Side-chain swaps in a minibinder against a Pseudomonas DUF469 family protein

The target is a DUF469 family protein from Pseudomonas, or possibly one domain of it: MLSSQIQELGFELNLGFKEDLSDEAIDAFLDAFLAEAMDANGLDYVGGDDFGLVCLANRGSVSEEQRATVEAWLKGRNELTTIEVSPLLDAWYPEKPINPAS

The starting minibinder is: SISAEERWEALRLIIFLNRIERLVERASSEGEPVTVEEIREEDGFMDDRQYEKFEPVLEELVEKDYEEIIEILEEMREELLEFIRQ

This is the structural model for those sequences.
Amino acid sequence: MLSSQIQELGFELNLGFKEDLSDEAIDAFLDAFLAEAMDANGLDYVGGDDFGLVCLANRGSVSEEQRATVEAWLKGRNELTTIEVSPLLDAWYPEKPINPAS
Amino acid sequence: SISAEERWEALRLIIFLNRIERLVERASSEGEPVTVEEIREEDGFMDDRQYEKFEPVLEELVEKDYEEIIEILEEMREELLEFIRQ
Repeated sequence: MLSSQIQELGFELNLGFKEDLSDEAIDAFLDAFLAEAMDANGLDYVGGDDFGLVCLANRGSVSEEQRATVEAWLKGRNELTTIEVSPLLDAWYPEKPINPAS
Repeated sequence: SISAEERWEALRLIIFLNRIERLVERASSEGEPVTVEEIREEDGFMDDRQYEKFEPVLEELVEKDYEEIIEILEEMREELLEFIRQ
């Protein structure tokens, strides 16, 4: 805990797509998500089409403001039937308590 | 089927692989060797037990040419992505 390690916070996404969506439409959604929700906010996404982990592209923690921005972006879309956005959690040790600072 | 915990662990490994790849690309551009110690410092967040599982793989990896290292990292990442899709 008191090592030189810096806790990195991220959050998990679980998404449900409308059943009628083509693969092309899902790919277009993901391109928009990566450009508008991730890259534009300095965030990195690792996972599949419908689930993944969001963390900073560089060292550091995702903020609550960034998490809220991504959630709002997702909620403004029409491709999704399910949007599950986790609380901030330690990207490496999800059961670990969250430190209030680095 | 895979558990949520297995999926989460796989995602962390993919992040780790991405960071190693960045380190290798930087080392390649600077003409510097890639070392296990530098990889361990880049990870920073993996506990000692998780690291011990991968240390032998890392020791073999750093002996390879930069391009081969990157190819291996890309293959590992693809395998992990296939794993979490199951």

All structures and outcomes here are computed rather than measured, so real binding may differ.

1. Would you agree that the W8R variant is a better binder than the starting design? No, it is predicted to bind worse. The swap replaces a large aromatic ring in the binder's first helix with a flexible, positively charged side chain. Neither design can be placed reliably on the target, so contacts cannot explain the difference. The starting design remains the baseline, the best design so far.

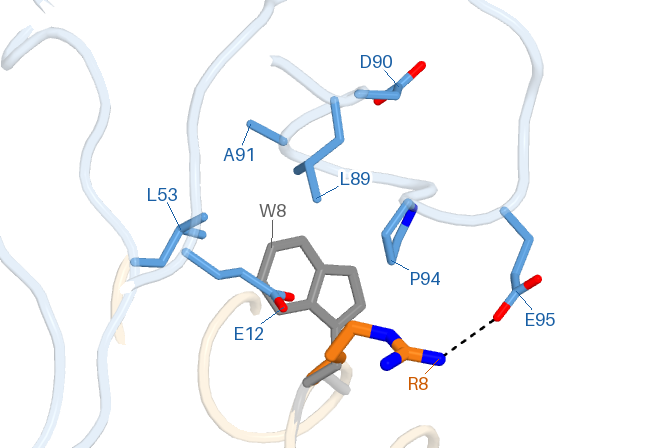
W8R is shown with target residues including Glu12, Leu53, Pro94 and Glu95, with the old side chain gray, the new one orange and the target's residues blue. In every panel, a dashed line is a polar contact in that particular model; some don't hold up in repeat predictions, and the text doesn't count them.

2. How does the I15L variant fare against the target compared with the baseline? It fares better in the prediction. The binder now has a credible position, with Leu15 in helix 1 resting against the target's Val46 and Trp92. Leucine is as large as isoleucine but branches farther from the backbone, which may suit both the helix and this hydrophobic patch. I15L is carried forward.

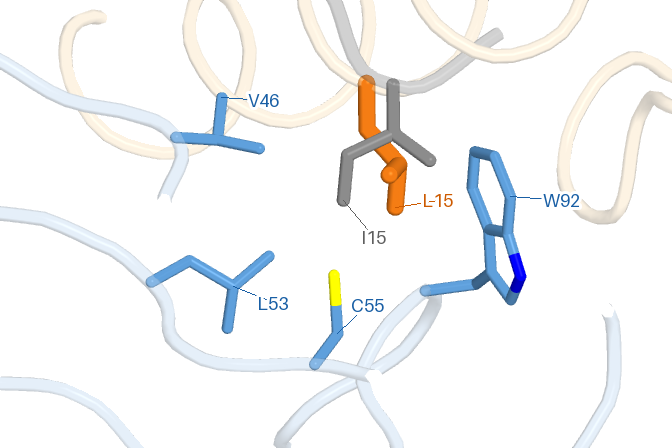
I15L is shown with the target's Val46, Leu53, Cys55 and Trp92.

3. Does L11K/L15I/R22Q leave the binder binding better or worse than the baseline? Far worse, by prediction, and its placement becomes uncertain. In the baseline, Leu11 lies against the target's Val46, Phe51 and Gly52, Leu15 against Val46 and Trp92, and Arg22 against Ala57. These helix 1 swaps put a charge into a nonpolar patch, undo the helpful leucine and remove a charge at 22. The first two are plausible causes, but none is isolated and none is kept.

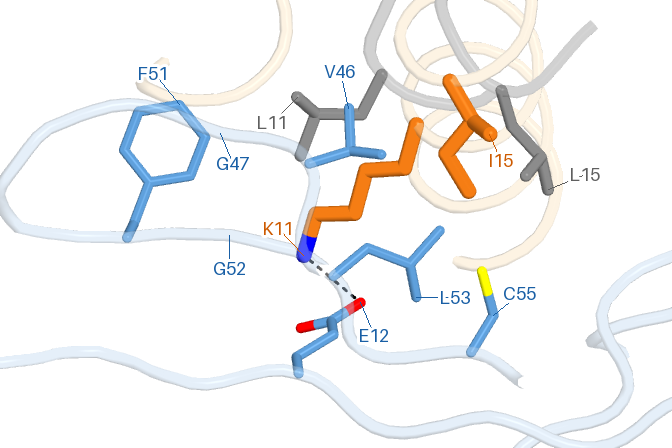
L11K/L15I is shown with target residues including Val46, Phe51, Gly52 and Leu53.

4. What happens to binding when the binder carries N18Y? Predicted binding deteriorates. Asn18 in helix 1 only grazes the target's Val46, whereas tyrosine leans on the target's Asp44 and hydrogen-bonds to it. Elsewhere, binder Leu81 gains contact with target Gly47, and binder Arg19 loses its packing against target Ala57. These contacts do not clearly explain the decline, but they show that a new hydrogen bond need not improve a design. The baseline stays.

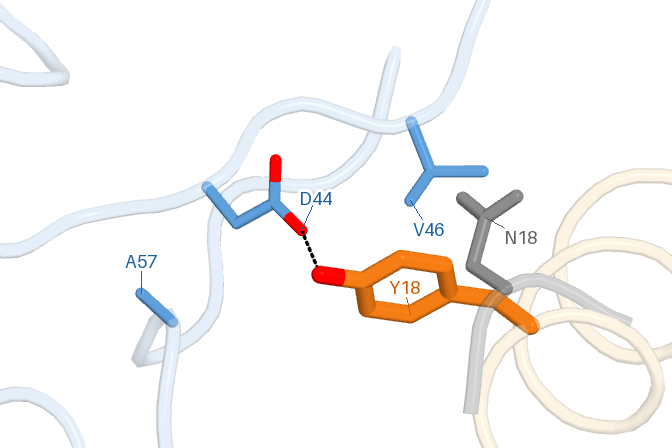
N18Y is shown with the target's Asp44, Val46 and Ala57.

5. What is the impact of R19Y on binding strength? Computed strength decreases sharply. Arg19 in helix 1 forms a salt bridge with the target's Glu8 and hydrogen-bonds to the backbone of Leu56, Ala57 and Asn58, while lying against the latter two. With tyrosine, no dependable complex emerges. A neutral ring with one hydroxyl probably cannot replace arginine's charged tip, which donates several hydrogen bonds at once. Arg19 is retained.

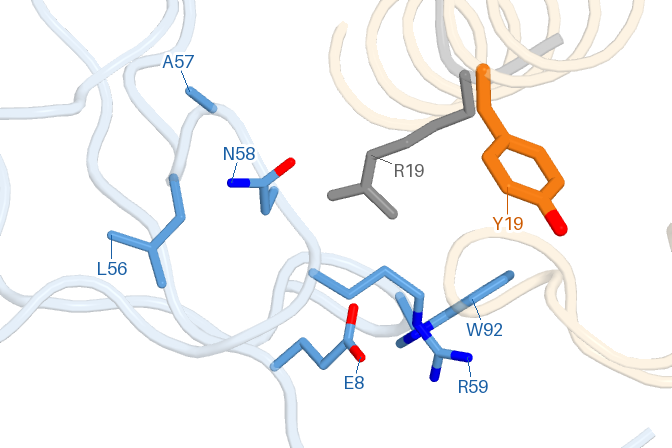
R19Y is shown with target residues including Glu8, Leu56, Ala57 and Asn58.

6. Is it fair to call the F45Y variant a better binder than the baseline? No, it is modelled as about equal. At this loop position, either ring rests on the target's Trp92, and the backbone hydrogen-bonds to the target's Tyr93. The added hydroxyl finds no new partner, which probably explains the tie. The swap is not adopted.

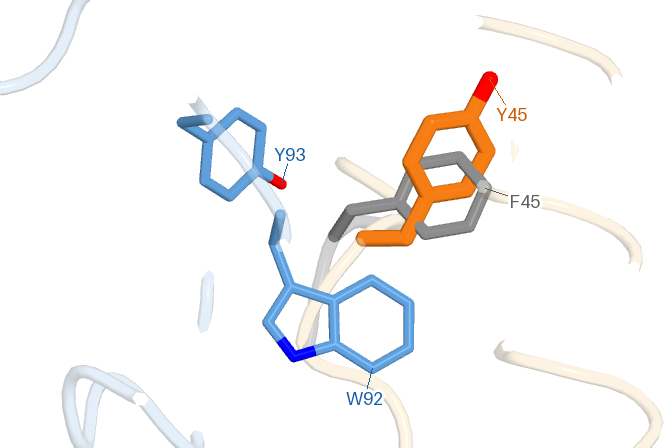
F45Y is shown with the target's Trp92 and Tyr93.

7. Could you say briefly how the E41V variant fares against the baseline? It is expected to fare about equally. Glu41 in helix 2 hydrogen-bonds through its backbone to the target's Arg59, which valine merely brushes. Binder Leu11 gains contact with target Gly47, and binder Arg22 gains a hydrogen bond to the backbone of target Ala57, while binder Arg19 loses its packing there. These small shifts may cancel out, and the baseline is unchanged.

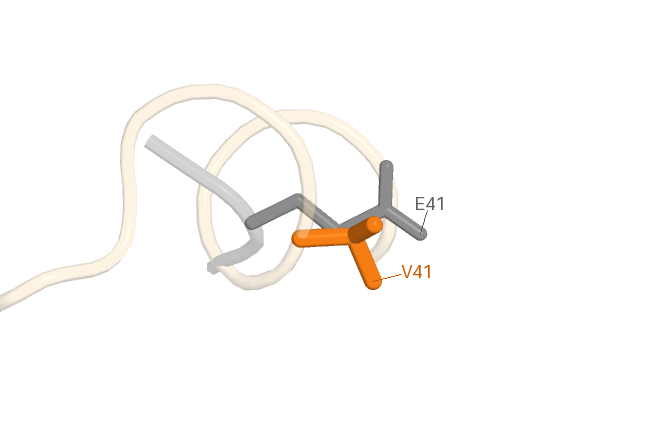
E41V is shown with the old binder laid onto the new pose and no target residue near enough to draw.

8. Is binding better or worse with R7F/G44I/M46F? Worse, according to the prediction, with no trustworthy placement. In the baseline, Arg7 in helix 1 lies against the target's Phe51. In the loop, Gly44 lightly touches the target's Trp92 and Tyr93, and Met46 skims Tyr93. Adding hydrophobic bulk at all three sites does not help, though the fault cannot be assigned to any one swap. All are dropped.

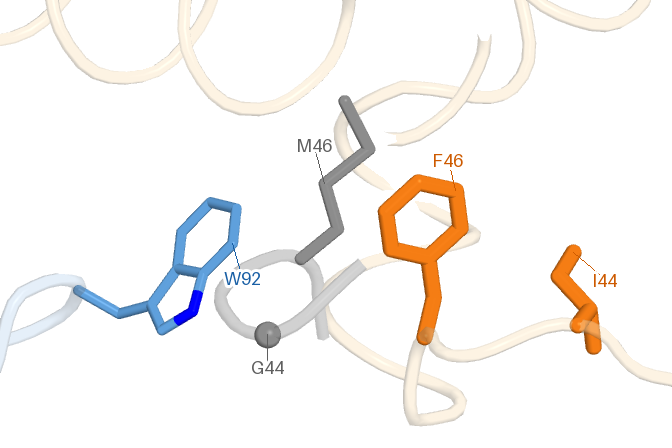
G44I/M46F is shown with the target's Trp92, the variant laid onto the earlier design's pose.

9. What becomes of binding when the binder carries F16V/R19G/L81R? It is predicted to deteriorate greatly, leaving no reliable complex. In helix 1, the variant gives up the Phe16 ring that meets the target's Trp92, along with the Arg19 side chain and its polar network. In helix 4, it adds a charge where Leu81 grazes the target's Gly47. Losing arginine is a likely contributor given R19Y, and glycine also tends to destabilize helices, but the effects are not separated. The baseline stands.

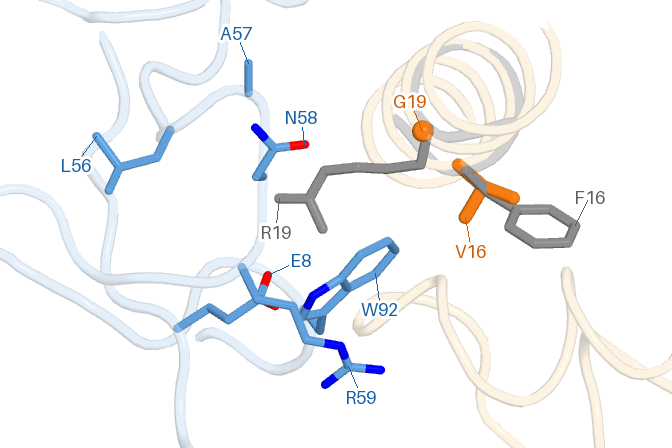
F16V/R19G is laid onto the earlier design's pose, with target residues including Glu8, Leu56, Ala57 and Trp92.

10. How does R7E/W8L/E41K affect binding strength? Predicted strength decreases, and the binder's position becomes uncertain. In the baseline, Arg7 meets the target's Phe51, Trp8 covers its Glu12, Gly52 and Leu53, and the Glu41 backbone bonds to its Arg59. The two charge reversals may bring like charges near target Glu12 and Arg59, and leucine offers less surface than tryptophan. Any of these could matter, and none of the swaps is kept.

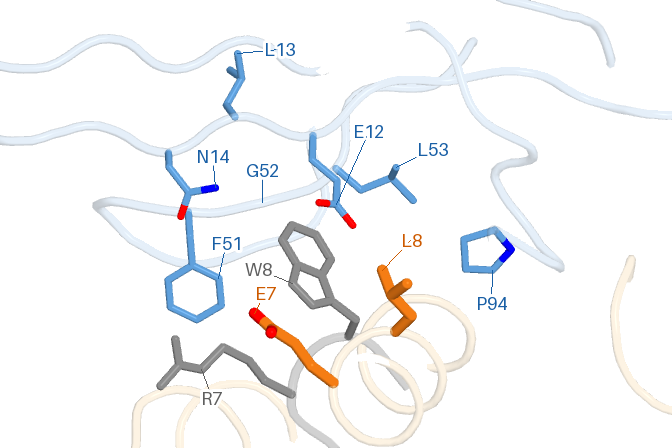
R7E/W8L is shown with target residues including Glu12, Phe51, Gly52 and Leu53.

11. Would you agree that the L11M/N18H/F45P variant binds better than the baseline? Yes, it does in the prediction. Met11 only brushes the target's Val46, Phe51 and Leu53, a looser contact than leucine makes. His18 hydrogen-bonds to target Asp44, as tyrosine does, but also rests on Val46. Pro45 keeps the loop's contact with target Trp92 and its backbone bond to Tyr93, adds packing against Tyr93 and may stiffen the loop. Binder Arg7 trades target Phe51 for a salt bridge with Glu12. Binder Leu15 and Leu81 gain contact with target Ala91 and Gly47 respectively, while binder Ile14 and Arg19 lose packing against Val46 and Ala57. No single swap can take the credit, and all three join the baseline.

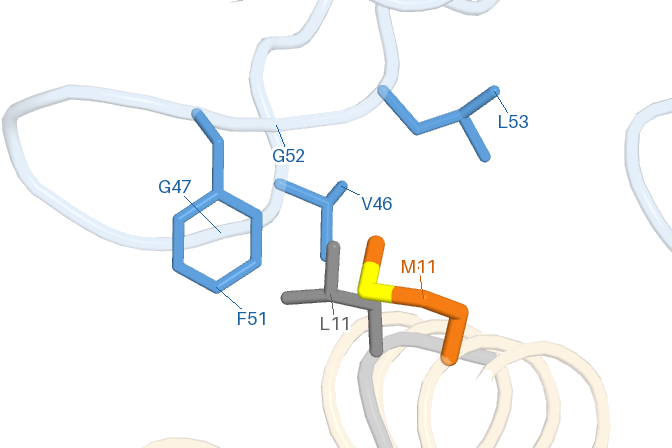
L11M is shown with the target's Val46, Gly47, Phe51, Gly52 and Leu53.

12. How does the L81V variant fare compared with the baseline? It is computed to fare better. Valine in helix 4 touches the same target residues as leucine: Gly47, Gly48 and Phe51. The gains lie elsewhere, as binder Ile14 regains target Val46, His18 settles against target Asp44, and the Glu41 backbone bonds to target Arg59. The shorter side chain may let the whole binder seat more snugly. L81V is carried forward.

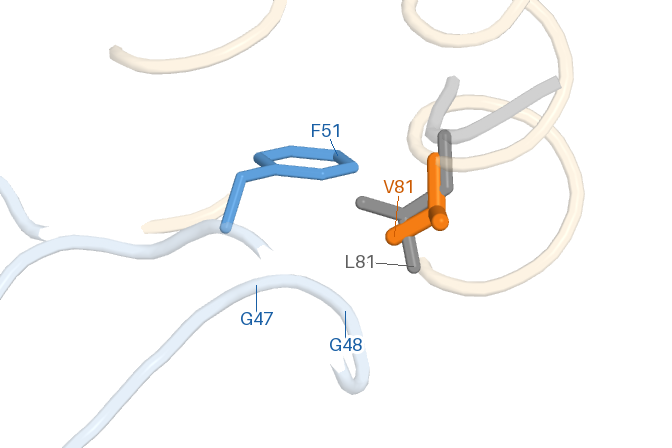
L81V is shown with the target's Gly47, Gly48 and Phe51.

13. Does R19E leave binding better or worse than the baseline? Far worse in the prediction, with no convincing placement. The baseline's Arg19 forms a salt bridge with the target's Glu8. Glutamate would probably turn that attraction into repulsion, and its charged side chain cannot donate hydrogen bonds to the nearby target backbone. Arginine stays.

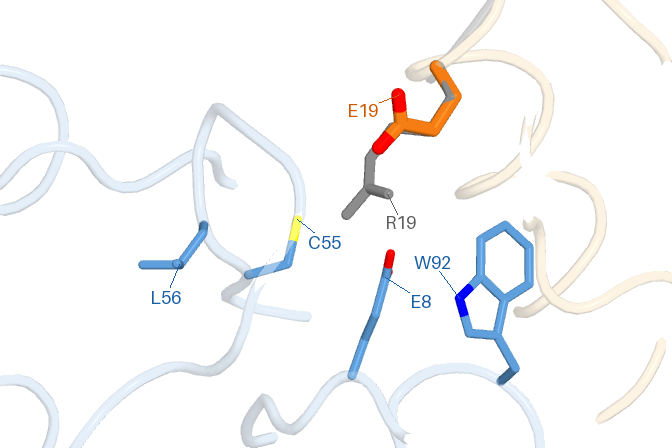
R19E is laid onto the earlier design's pose, with the target's Glu8, Cys55, Leu56 and Trp92.

14. What happens to binding when the binder carries D47G? It is expected to stay about level. Asp47 in the loop makes only glancing contact with the target's Tyr93, and glycine has no consistent partner. Binder Trp8 exchanges target Glu95 for Glu12, Leu15 gains target Val46, and the Asp43 backbone bonds to target Arg59. The side chain at 47 seems to contribute little, and the swap is not adopted.

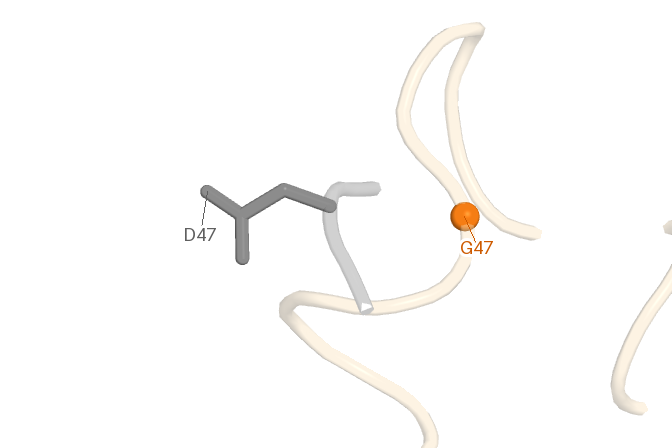
D47G is shown with the old binder laid onto the new pose and no target residue within drawing range.

15. What impact does R19Q have on binding strength? Modelled strength falls steeply, and the complex is no longer well defined. Glutamine can donate hydrogen bonds, but it is shorter than arginine and cannot form the salt bridge to target Glu8. Together with the tyrosine and glutamate results, this suggests that the site needs arginine's combination of reach, charge and hydrogen bonding. The baseline holds.

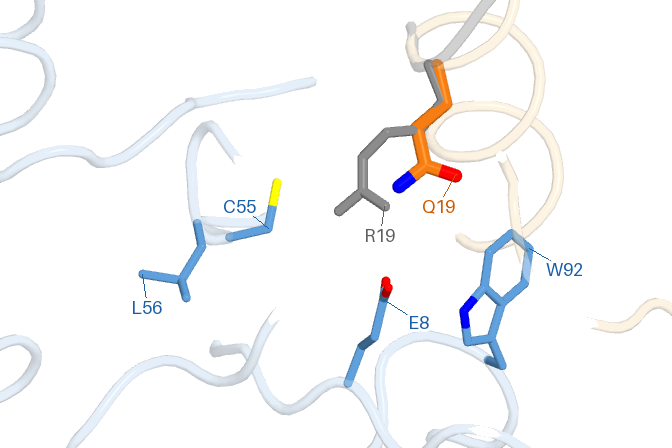
R19Q is shown with the target's Glu8, Cys55, Leu56 and Trp92.

16. Is the G44L variant a better binder than the baseline? Yes, it is predicted to bind better. Gly44 has no lasting target contact, whereas leucine reaches from the loop to the target's Arg59 and Trp92, apparently filling unused space. Binder Met46 also gains Trp92, although Met11 loses target Gly52 and the Glu41 backbone loses its bond to Arg59. The earlier variant with isoleucine here has two other swaps and a different baseline, so it does not show that this site rejects bulk. G44L is kept.

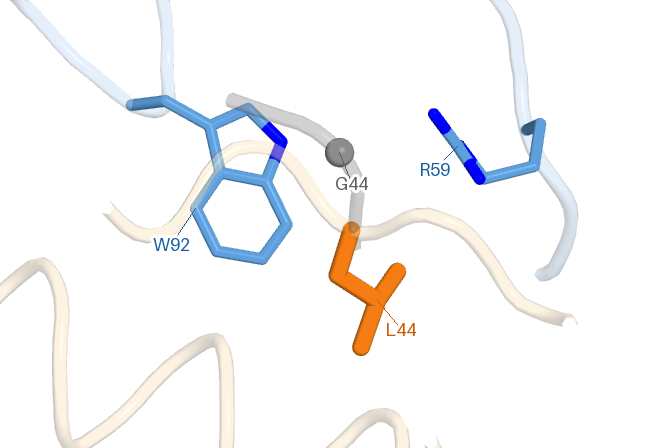
G44L is shown with the target's Arg59 and Trp92.

17. Could you describe how the R22K variant fares against the baseline? It fares better in the prediction. Lysine in helix 1 preserves arginine's salt bridge to the target's Asp44 and adds a hydrogen bond to the backbone of target Ala57, perhaps because its smaller tip fits between them. Binder Arg19 loses its salt bridge to target Glu8 but also escapes a close approach to the like-charged target Arg59. That bridge alone therefore seems not to explain Arg19's importance. R22K is kept.

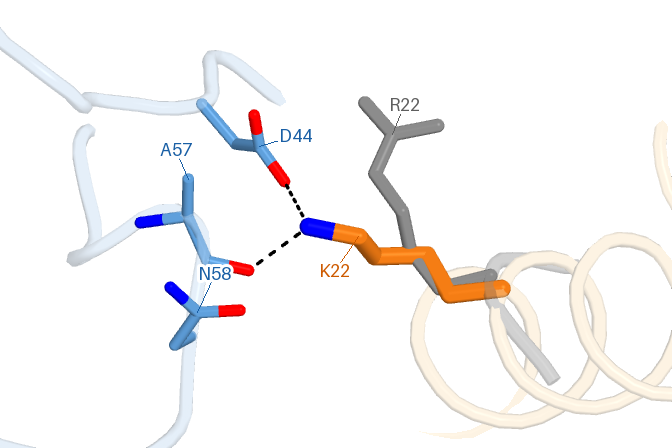
R22K is shown with the target's Asp44, Ala57 and Asn58.

Which design is best overall? It is the one carrying L11M/I15L/N18H/R22K/G44L/F45P/L81V, which is predicted to bind far better than the start and has a confidently modelled interface: SISAEERWEAMRLILFLHRIEKLVERASSEGEPVTVEEIREEDLPMDDRQYEKFEPVLEELVEKDYEEIIEILEEMREELVEFIRQ

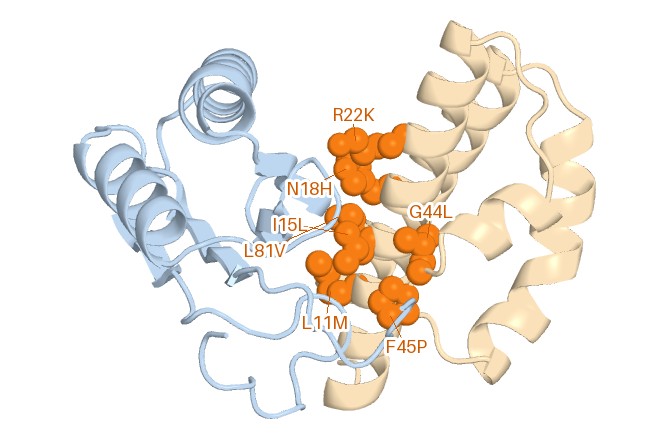
The whole final complex is shown with the target pale blue, the binder pale orange and the side chains that differ from the start as orange spheres.

What does this target want from a binder? The predictions favor a hydrophobic center on helix 1, with Ile14 against target Val46, Leu15 against target Leu53, Ala91 and Trp92, and Phe16 against Trp92. At one end, binder Arg7 pairs with target Glu12, Trp8 covers target Pro94 and Glu95, and Arg12 bonds to the backbone of target Trp92. At the other, the predictions favor hydrogen-bond donors and positive charge: His18 and Lys22 for target Asp44, and especially Arg19 for the backbone of target Leu56 and Ala57.

In the binder's loop, they favor nonpolar Leu44, Pro45 and Met46 around target Trp92, with the nearby binder backbone bonding to target Arg59 and Tyr93. On helix 4, a compact Val81 suits target Gly47, Gly48 and Phe51, supported by Ile84 against Phe51 and Arg85 pairing with target Asp50.

The predictions argue most clearly against replacing Arg19, and also against isoleucine at 15, tyrosine at 18 and arginine at 8. Charges at the nonpolar positions 11 and 81 look risky too, though that evidence comes only from combined swaps.